User: A tryptophan in a loop of the target sits against this nanobody. What are the two proteins, and what surrounds it?

Advisor: The target is a Myxococcota DNA-binding protein of the MmcQ/YjbR family.

Target: MAAPRKTDKTADALRERALEYPETEEHFPWGERAIKVKGKVFLFLRADKTGLGLSLKLPLSGPDALREDFAEPTGYGLGKSGWVSFRFAPTVTPPTARLLGWLDESFRAVAPKTLVASLPPAKAPPQKRAAAKKAPAKKAATKAKRTAATKAPRR

Starting nanobody: QVQLVESGGGLVQAGGSLRLSCGASGTISRPVMVGWYRQASGKQRELVASIFIHSGINYADSVKGRFTISRDNAKNTVYLQMNSLKPEDTAVYYCKADLLRDNRLNEYWGQGTQVTVSS

This is the structural model for those sequences.
């Protein structure tokens, strides 16, 4: 049997975490995964042989996330509403901890305020300096948009 | 109010090509999923091709390799390029868009455009 792709493992982690929030359910509009809380979408998620794609609502972290070459404003004008889309080629190891932190922001931005108030306080972002040290010098070399997405049609 | 407007249908010989377009009129909406369904006479409506919010693309098996869906975000338009058309592709083709409003998905359909492929 073939080992799971790193992008598949990250997708599974995102899906599992998203469904652990209260009042959530999984839907498949057009066959694509969307996870909702009380009828509102906070995660669009796709993972297959072409890689990992997801979209999150990030009213707070969006500008910082958009500095990354794997992130772009969500198409069809949703970027103006704080939605950010992320793409990773199947050979890339996505930053799972950062994505989980952004997922938490998306849930809290979309869910009813009373439901959010019933949760434990938001944790500090799971990213640590040790994780940042895994690719110190290479970050500058890989900012050339040759990572994450198989095609990066940014405009 | 979003209204979807299809164009590009018509009569074509087998082996030929057509390009369908779907544009939004009125207030610009932000569809998260757009695509094409078709309904042949006496058949159920079926998905042909779709673009998902983060550029994921799906095709029905019967059209893979012959049809190409694309979008032009500047024009807010979705296209379906249909090559190597077969009589089996004869159907009414519908544009569909799911818009995200207040983080809820709302679906909209066009009126449909007839594609007829003669043998």
């Amino acid at each position: 049997m073939a080992a799971p792709r790193k992008t598949d493992k990250t997708a599974d982690a995102l899906r599992e975490r998203a469904l652990e929030y209260p009042e959530t359910e999984e839907h498949f509009p057009w066959g694509e995964r969307a996870i909702k809380v009380k009828g509102k979408v906070f995660l669009f998620l796709r993972a297959d042989k072409t890689g990992l794609g997801l979209s999150l609502k990030l009213p707070l972290s969006g500008p910082d996330a958009l500095r990354e070459d794997f992130a772009e404003p969500t198409g069809y004008g949703l970027g103006k509403s704080g939605w950010v889309s992320f793409r990773f080629a199947p050979t890339v190891t996505p930053p799972t901890a950062r994505l989980l932190g952004w997922l938490d922001e998306s849930f809290r931005a979309v869910a009813p305020k009373t439901l959010v108030a019933s949760l434990p306080p938001a944790k500090a972002p799971p990213q640590k300096r040790a994780a940042a040290k895994k690719a110190p010098a290479k970050k500058a070399a890989t900012k050339a948009k040759r990572t994450a997405a198989t095609k990066a049609p940014r405009r | 109010q979003v209204q979807l407007v299809e164009s590009g249908g018509g009569l074509v010989q087998a082996g030929g090509s057509l390009r369908l377009s779907c544009g939004a009129s009125g207030t610009i909406s932000r569809p998260v999923m757009v695509g094409w369904y078709r309904q042949a006479s006496g058949k159920q409506r079926e998905l042909v091709a779709s673009i998902f919010i983060h550029s994921g693309i799906n095709y029905a098996d019967s059209v893979k390799g012959r049809f190409t869906i694309s979008r032009d975000n500047a024009k807010n338009t979705v296209y379906l390029q249909m090559n190597s058309l077969k009589p089996e592709d004869t159907a009414v083709y519908y544009c569909k868009a799911d818009l995200l409003r207040d983080n809820r998905l709302n679906e909209y359909w066009g009126q449909g455009t007839q594609v007829t492929v003669s043998s």

That tryptophan, Trp30, meets the binder's framework and all three CDR loops. Nearby, the target offers Phe44 on a strand and Tyr76 in another loop. Numbering runs sequentially along each chain. All structures and binding outcomes here are computed, not measured.

User: What does Ile53→Leu do in the binder's CDR2?

Advisor: Predicted affinity is essentially unchanged, so the starting design remains the reference for comparison. Isoleucine touches the target's Phe44 and Thr74, while leucine keeps only Thr74.

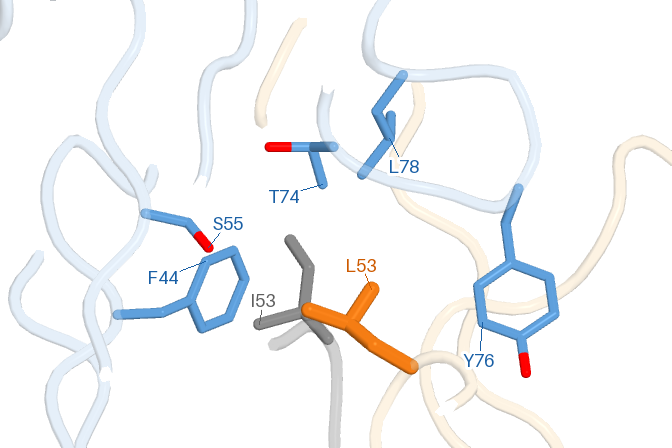
Ile53→Leu near the target's Phe44 and Thr74, with the old side chain gray, the new one orange and target residues blue. These views use one predicted model apiece and draw its polar contacts as dashes; only those that persist from model to model count as bonds in the text.

User: And His54→Leu next door?

Advisor: This candidate comes out ahead in the prediction and becomes the reference. Histidine lies against the target's Phe44, Gly53 and Leu54, hydrogen-bonding to the Gly53 backbone. Leucine stays on Gly53, and its backbone bonds to the target's Arg87. A nonpolar side chain may suit this strand surface better.

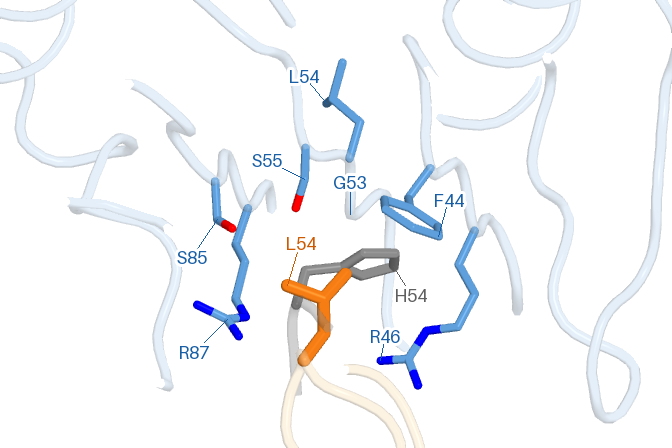
His54→Leu among the target's Phe44, Gly53 and Arg87.

User: What about Pro31→Leu in CDR1?

Advisor: It makes no real predicted difference and is not kept. Either residue only grazes the target's Tyr76.

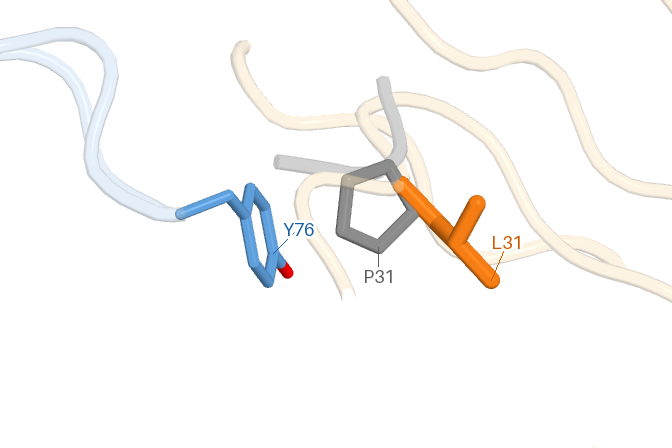
Pro31→Leu beside the target's Tyr76.

User: How does Phe52→Leu fare in CDR2?

Advisor: It is expected to enhance affinity and joins the reference. Phenylalanine touches the target's Glu32 and Phe44; leucine touches Glu32 and Trp30. The binder's Ile53 regains Phe44 and its Ser55 gains a backbone hydrogen bond to Glu32, though some packing is lost elsewhere. The smaller side chain may let the loop settle better.

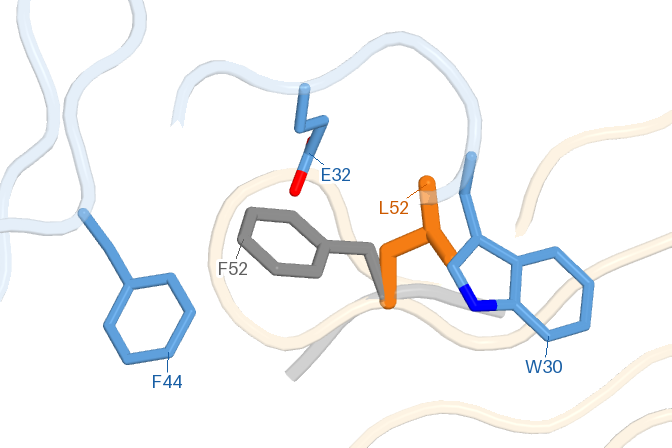
Phe52→Leu with the target's Trp30, Glu32 and Phe44.

User: Suppose Leu54→Phe + Leu100→Pro, in CDR2 and CDR3?

Advisor: The pair falls far behind in the prediction and is dropped. In the current reference, the binder's Leu54 covers the target's Phe44, Leu45, Arg46, Gly53 and Leu54; phenylalanine retains only Arg46 and Gly53 and loses the Arg87 bond. Proline keeps the target's Leu78 but loses Trp83. Either change could be responsible.

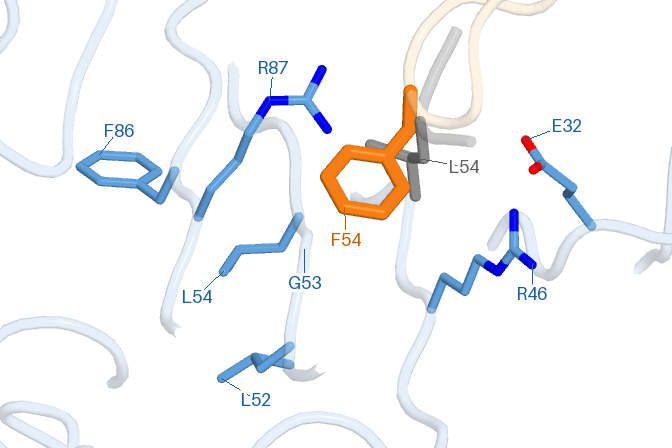
Leu54→Phe near the target's Arg46, Gly53 and Arg87.

User: And Ser55→Gly in CDR2?

Advisor: That is expected to hurt, so serine stays. It hydrogen-bonds to the target's Glu32 through both backbone and side chain. Glycine makes neither bond and merely brushes the target's Arg87, which probably explains the loss.

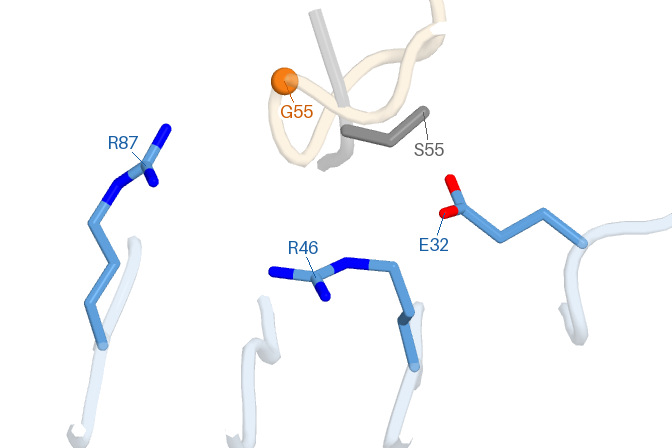
Ser55→Gly near the target's Glu32, Arg46 and Arg87.

User: What happens with Ile53→Arg?

Advisor: Affinity is expected to fall, and isoleucine remains. Arginine keeps the target's Thr74, loses Phe44 and brings positive charge near Arg87. Since leucine also loses Phe44 without penalty, repulsion is the likelier cause.

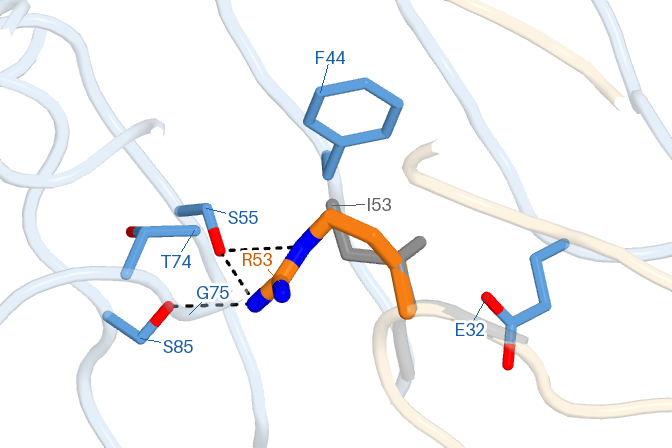
Ile53→Arg near the target's Phe44 and Thr74, with the old binder laid onto the new pose.

User: How about Pro31→Tyr + Lys96→Trp, in CDR1 and CDR3?

Advisor: This candidate comes out behind in the prediction and is set aside. Tyrosine, like proline, scarcely reaches the target's Tyr76. Tryptophan replaces lysine against the target's Trp30, while the binder's Asp98 stops packing there. Crowding is plausible, but the two changes cannot be separated.

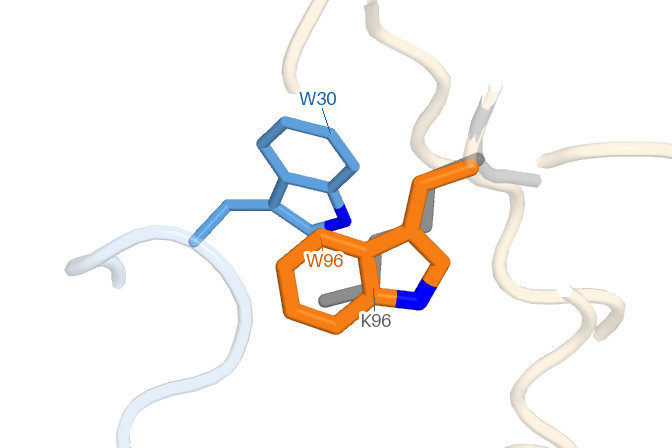
Lys96→Trp beside the target's Trp30.

User: Does Asn106→Tyr in CDR3 matter?

Advisor: The prediction hardly moves, and asparagine stays. Neither residue makes lasting contact with the target.

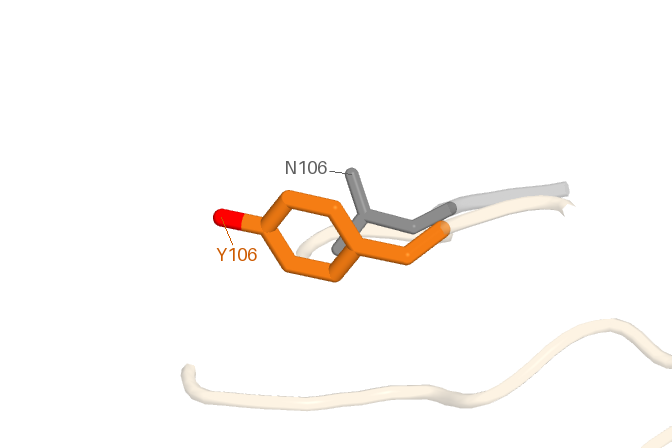
Asn106→Tyr, with no target residue close enough to draw.

User: And Asp98→Ser in that loop?

Advisor: It is predicted to be neutral and is not adopted. Serine gives up aspartate's packing on the target's Trp30 but preserves the hydrogen bond, suggesting that the negative charge is dispensable.

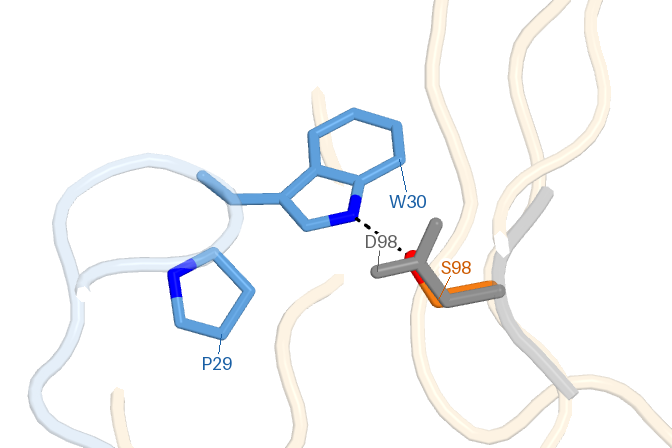
Asp98→Ser beside the target's Pro29 and Trp30.

User: What does Arg104→Ser do in CDR3?

Advisor: Expected affinity holds level, so the reference stands. Arginine bonds to the backbone of the target's Lys38 and rests against the similarly charged Lys40. Serine only skims Gly39 and Lys40, so lost contacts and relieved repulsion may cancel.

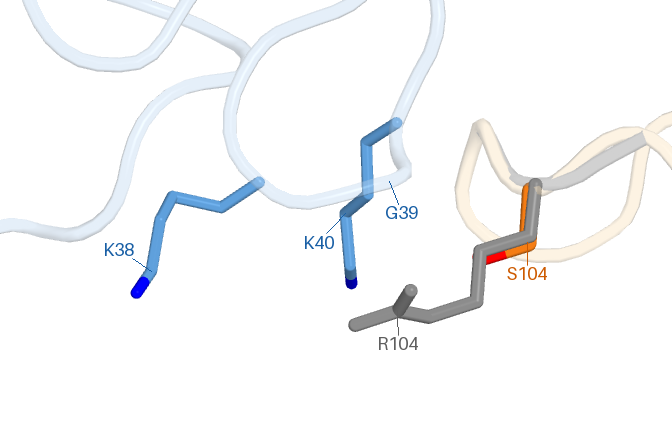
Arg104→Ser by the target's Lys38, Gly39 and Lys40.

User: And Leu54→Phe + Leu100→Ile?

Advisor: Together they are expected to reduce affinity and are discarded. Phenylalanine touches only the target's Phe44 and Ser55, without the Arg87 bond. Isoleucine reaches the target's Phe44 and Leu78 but loses Trp83. The drop is smaller than with proline at 100, though neither pair isolates the phenylalanine.

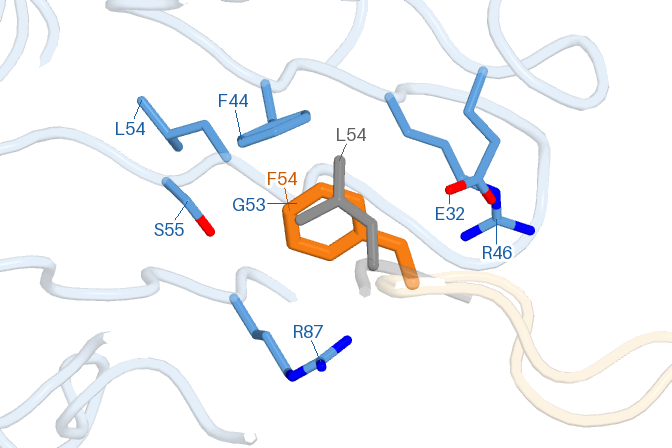
Leu54→Phe near the target's Phe44, Ser55 and Arg87.

User: What about Arg104→Glu?

Advisor: It comes out about even in the prediction, and arginine stays. Glutamate loses the bond to the target's Lys38 and just brushes Gly39. It forms no salt bridge with Lys40, despite the complementary charge.

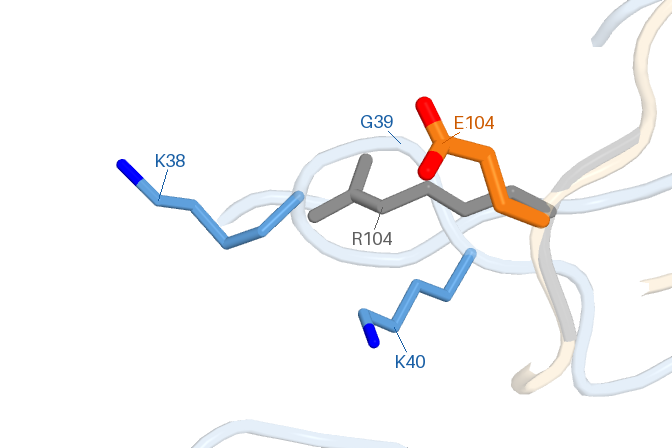
Arg104→Glu by the target's Lys38, Gly39 and Lys40.

User: How does Arg30→Gly + Pro31→Leu fare in CDR1?

Advisor: The pair is expected to help, and both enter the reference. Where arginine leans on the target's Tyr76, glycine makes a backbone-to-backbone hydrogen bond with it; position 31 still hardly touches it. The binder's Val32 gains Tyr76, Met33 gains Phe44 and Leu100 gains Val41. Leu31 alone is neutral on an earlier reference, which points to glycine's flexibility, although the two may cooperate.

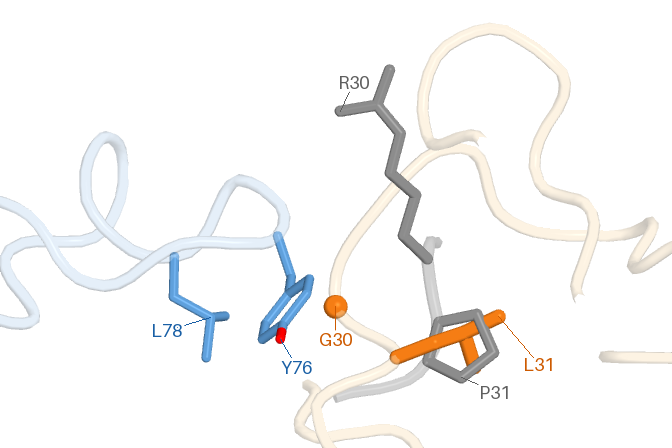
Arg30→Gly + Pro31→Leu near the target's Tyr76 and Leu78.

User: And Met33→Glu + Val34→Ile, further along?

Advisor: They are expected to hurt badly and are not kept. Methionine spans the target's Pro29, Trp30 and Phe44; glutamate holds only Trp30, adding a hydrogen bond. Isoleucine loses valine's faint touch on Trp30, and the binder's framework Tyr37 and Leu47 also leave that ring. A charge in this nonpolar patch is the likely problem, but it is not tested alone.

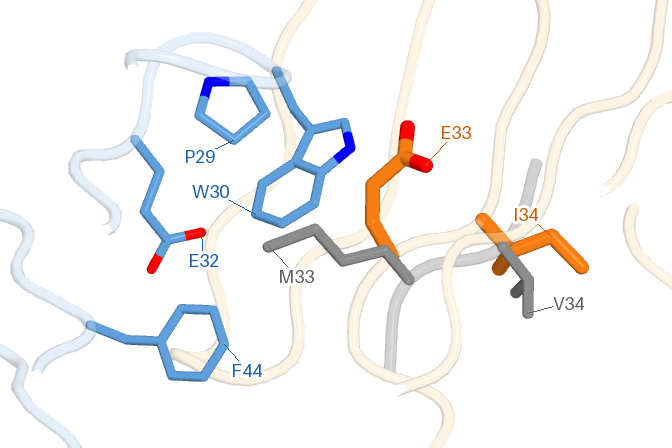
Met33→Glu + Val34→Ile near the target's Pro29, Trp30 and Phe44.

User: What does Leu54→Arg do?

Advisor: Predicted affinity drops sharply, so leucine stays. Its packing across the target's strands and its backbone bonds to Glu32 and Arg87 all vanish. Arginine instead sits near the target's Arg87, probably adding repulsion.

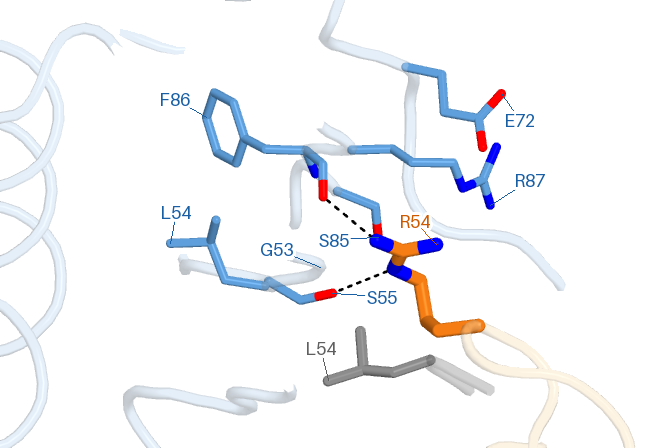
Leu54→Arg near the target's Gly53, Leu54 and Arg87.

User: And Leu54→Asp?

Advisor: It trails in the prediction, though less than arginine, and is not adopted. Aspartate forms a salt bridge with the target's Arg46 and keeps the backbone bond to Arg87. But leucine's packing disappears, as do the bonds from the binder's Ser55 to the target's Glu32. The charge pair apparently cannot make up for those losses.

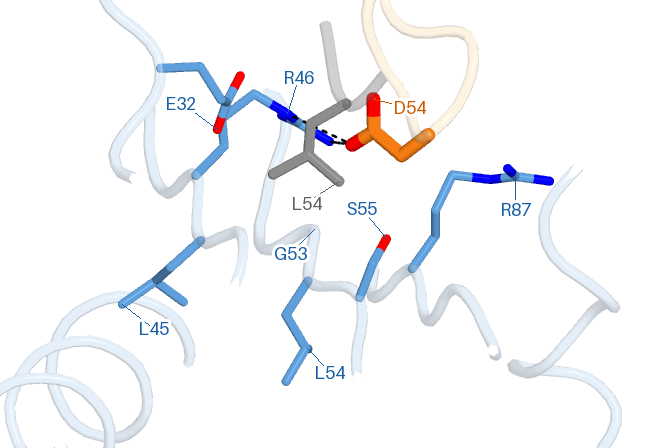
Leu54→Asp near the target's Glu32, Arg46 and Arg87.

User: Which design is best overall, and what does this target want?

Advisor: The best carries Arg30→Gly + Pro31→Leu + Phe52→Leu + His54→Leu. It comes out far ahead of the start in the prediction, with a confidently modelled interface.

Final nanobody: QVQLVESGGGLVQAGGSLRLSCGASGTISGLVMVGWYRQASGKQRELVASILILSGINYADSVKGRFTISRDNAKNTVYLQMNSLKPEDTAVYYCKADLLRDNRLNEYWGQGTQVTVSS

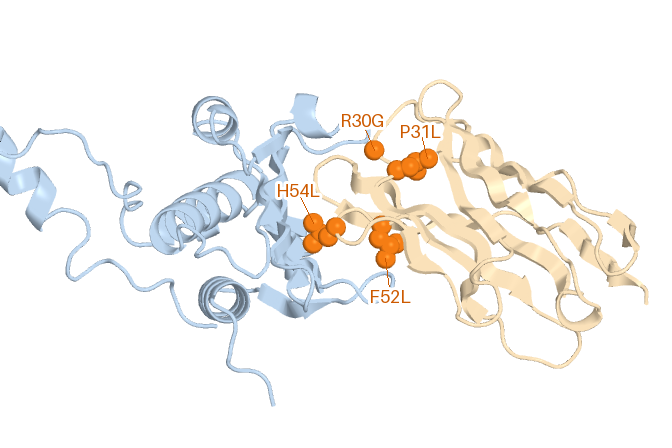
The final complex, with the target pale blue, the binder pale orange and side chains that differ from the start as orange spheres.

The predictions favor nonpolar cover for the target's Trp30 and Phe44, supplied by the binder's Met33, Tyr37, Leu47, Leu52 and Ile53. They favor leucine at binder position 54 against the target's strands, and serine at 55 bonding to its Glu32. In CDR1, they prefer Gly30 with Leu31, where the glycine backbone meets the target's Tyr76.

In CDR3, the favored design keeps Leu100 against the target's Leu78 and Trp83, a hydrogen-bonding side chain at 98, and Asn103, never varied, bonded to the target's Val41, Lys57 and Trp83. Binder positions 104 and 106 tolerate the changes tried.

The predictions argue against arginine at binder positions 53 and 54, near the target's Arg87, and against aspartate at 54 or glycine at 55. Less certainly, since these appear only in pairs, they disfavor glutamate at 33, bulky rings at 54 or 96, and proline at 100.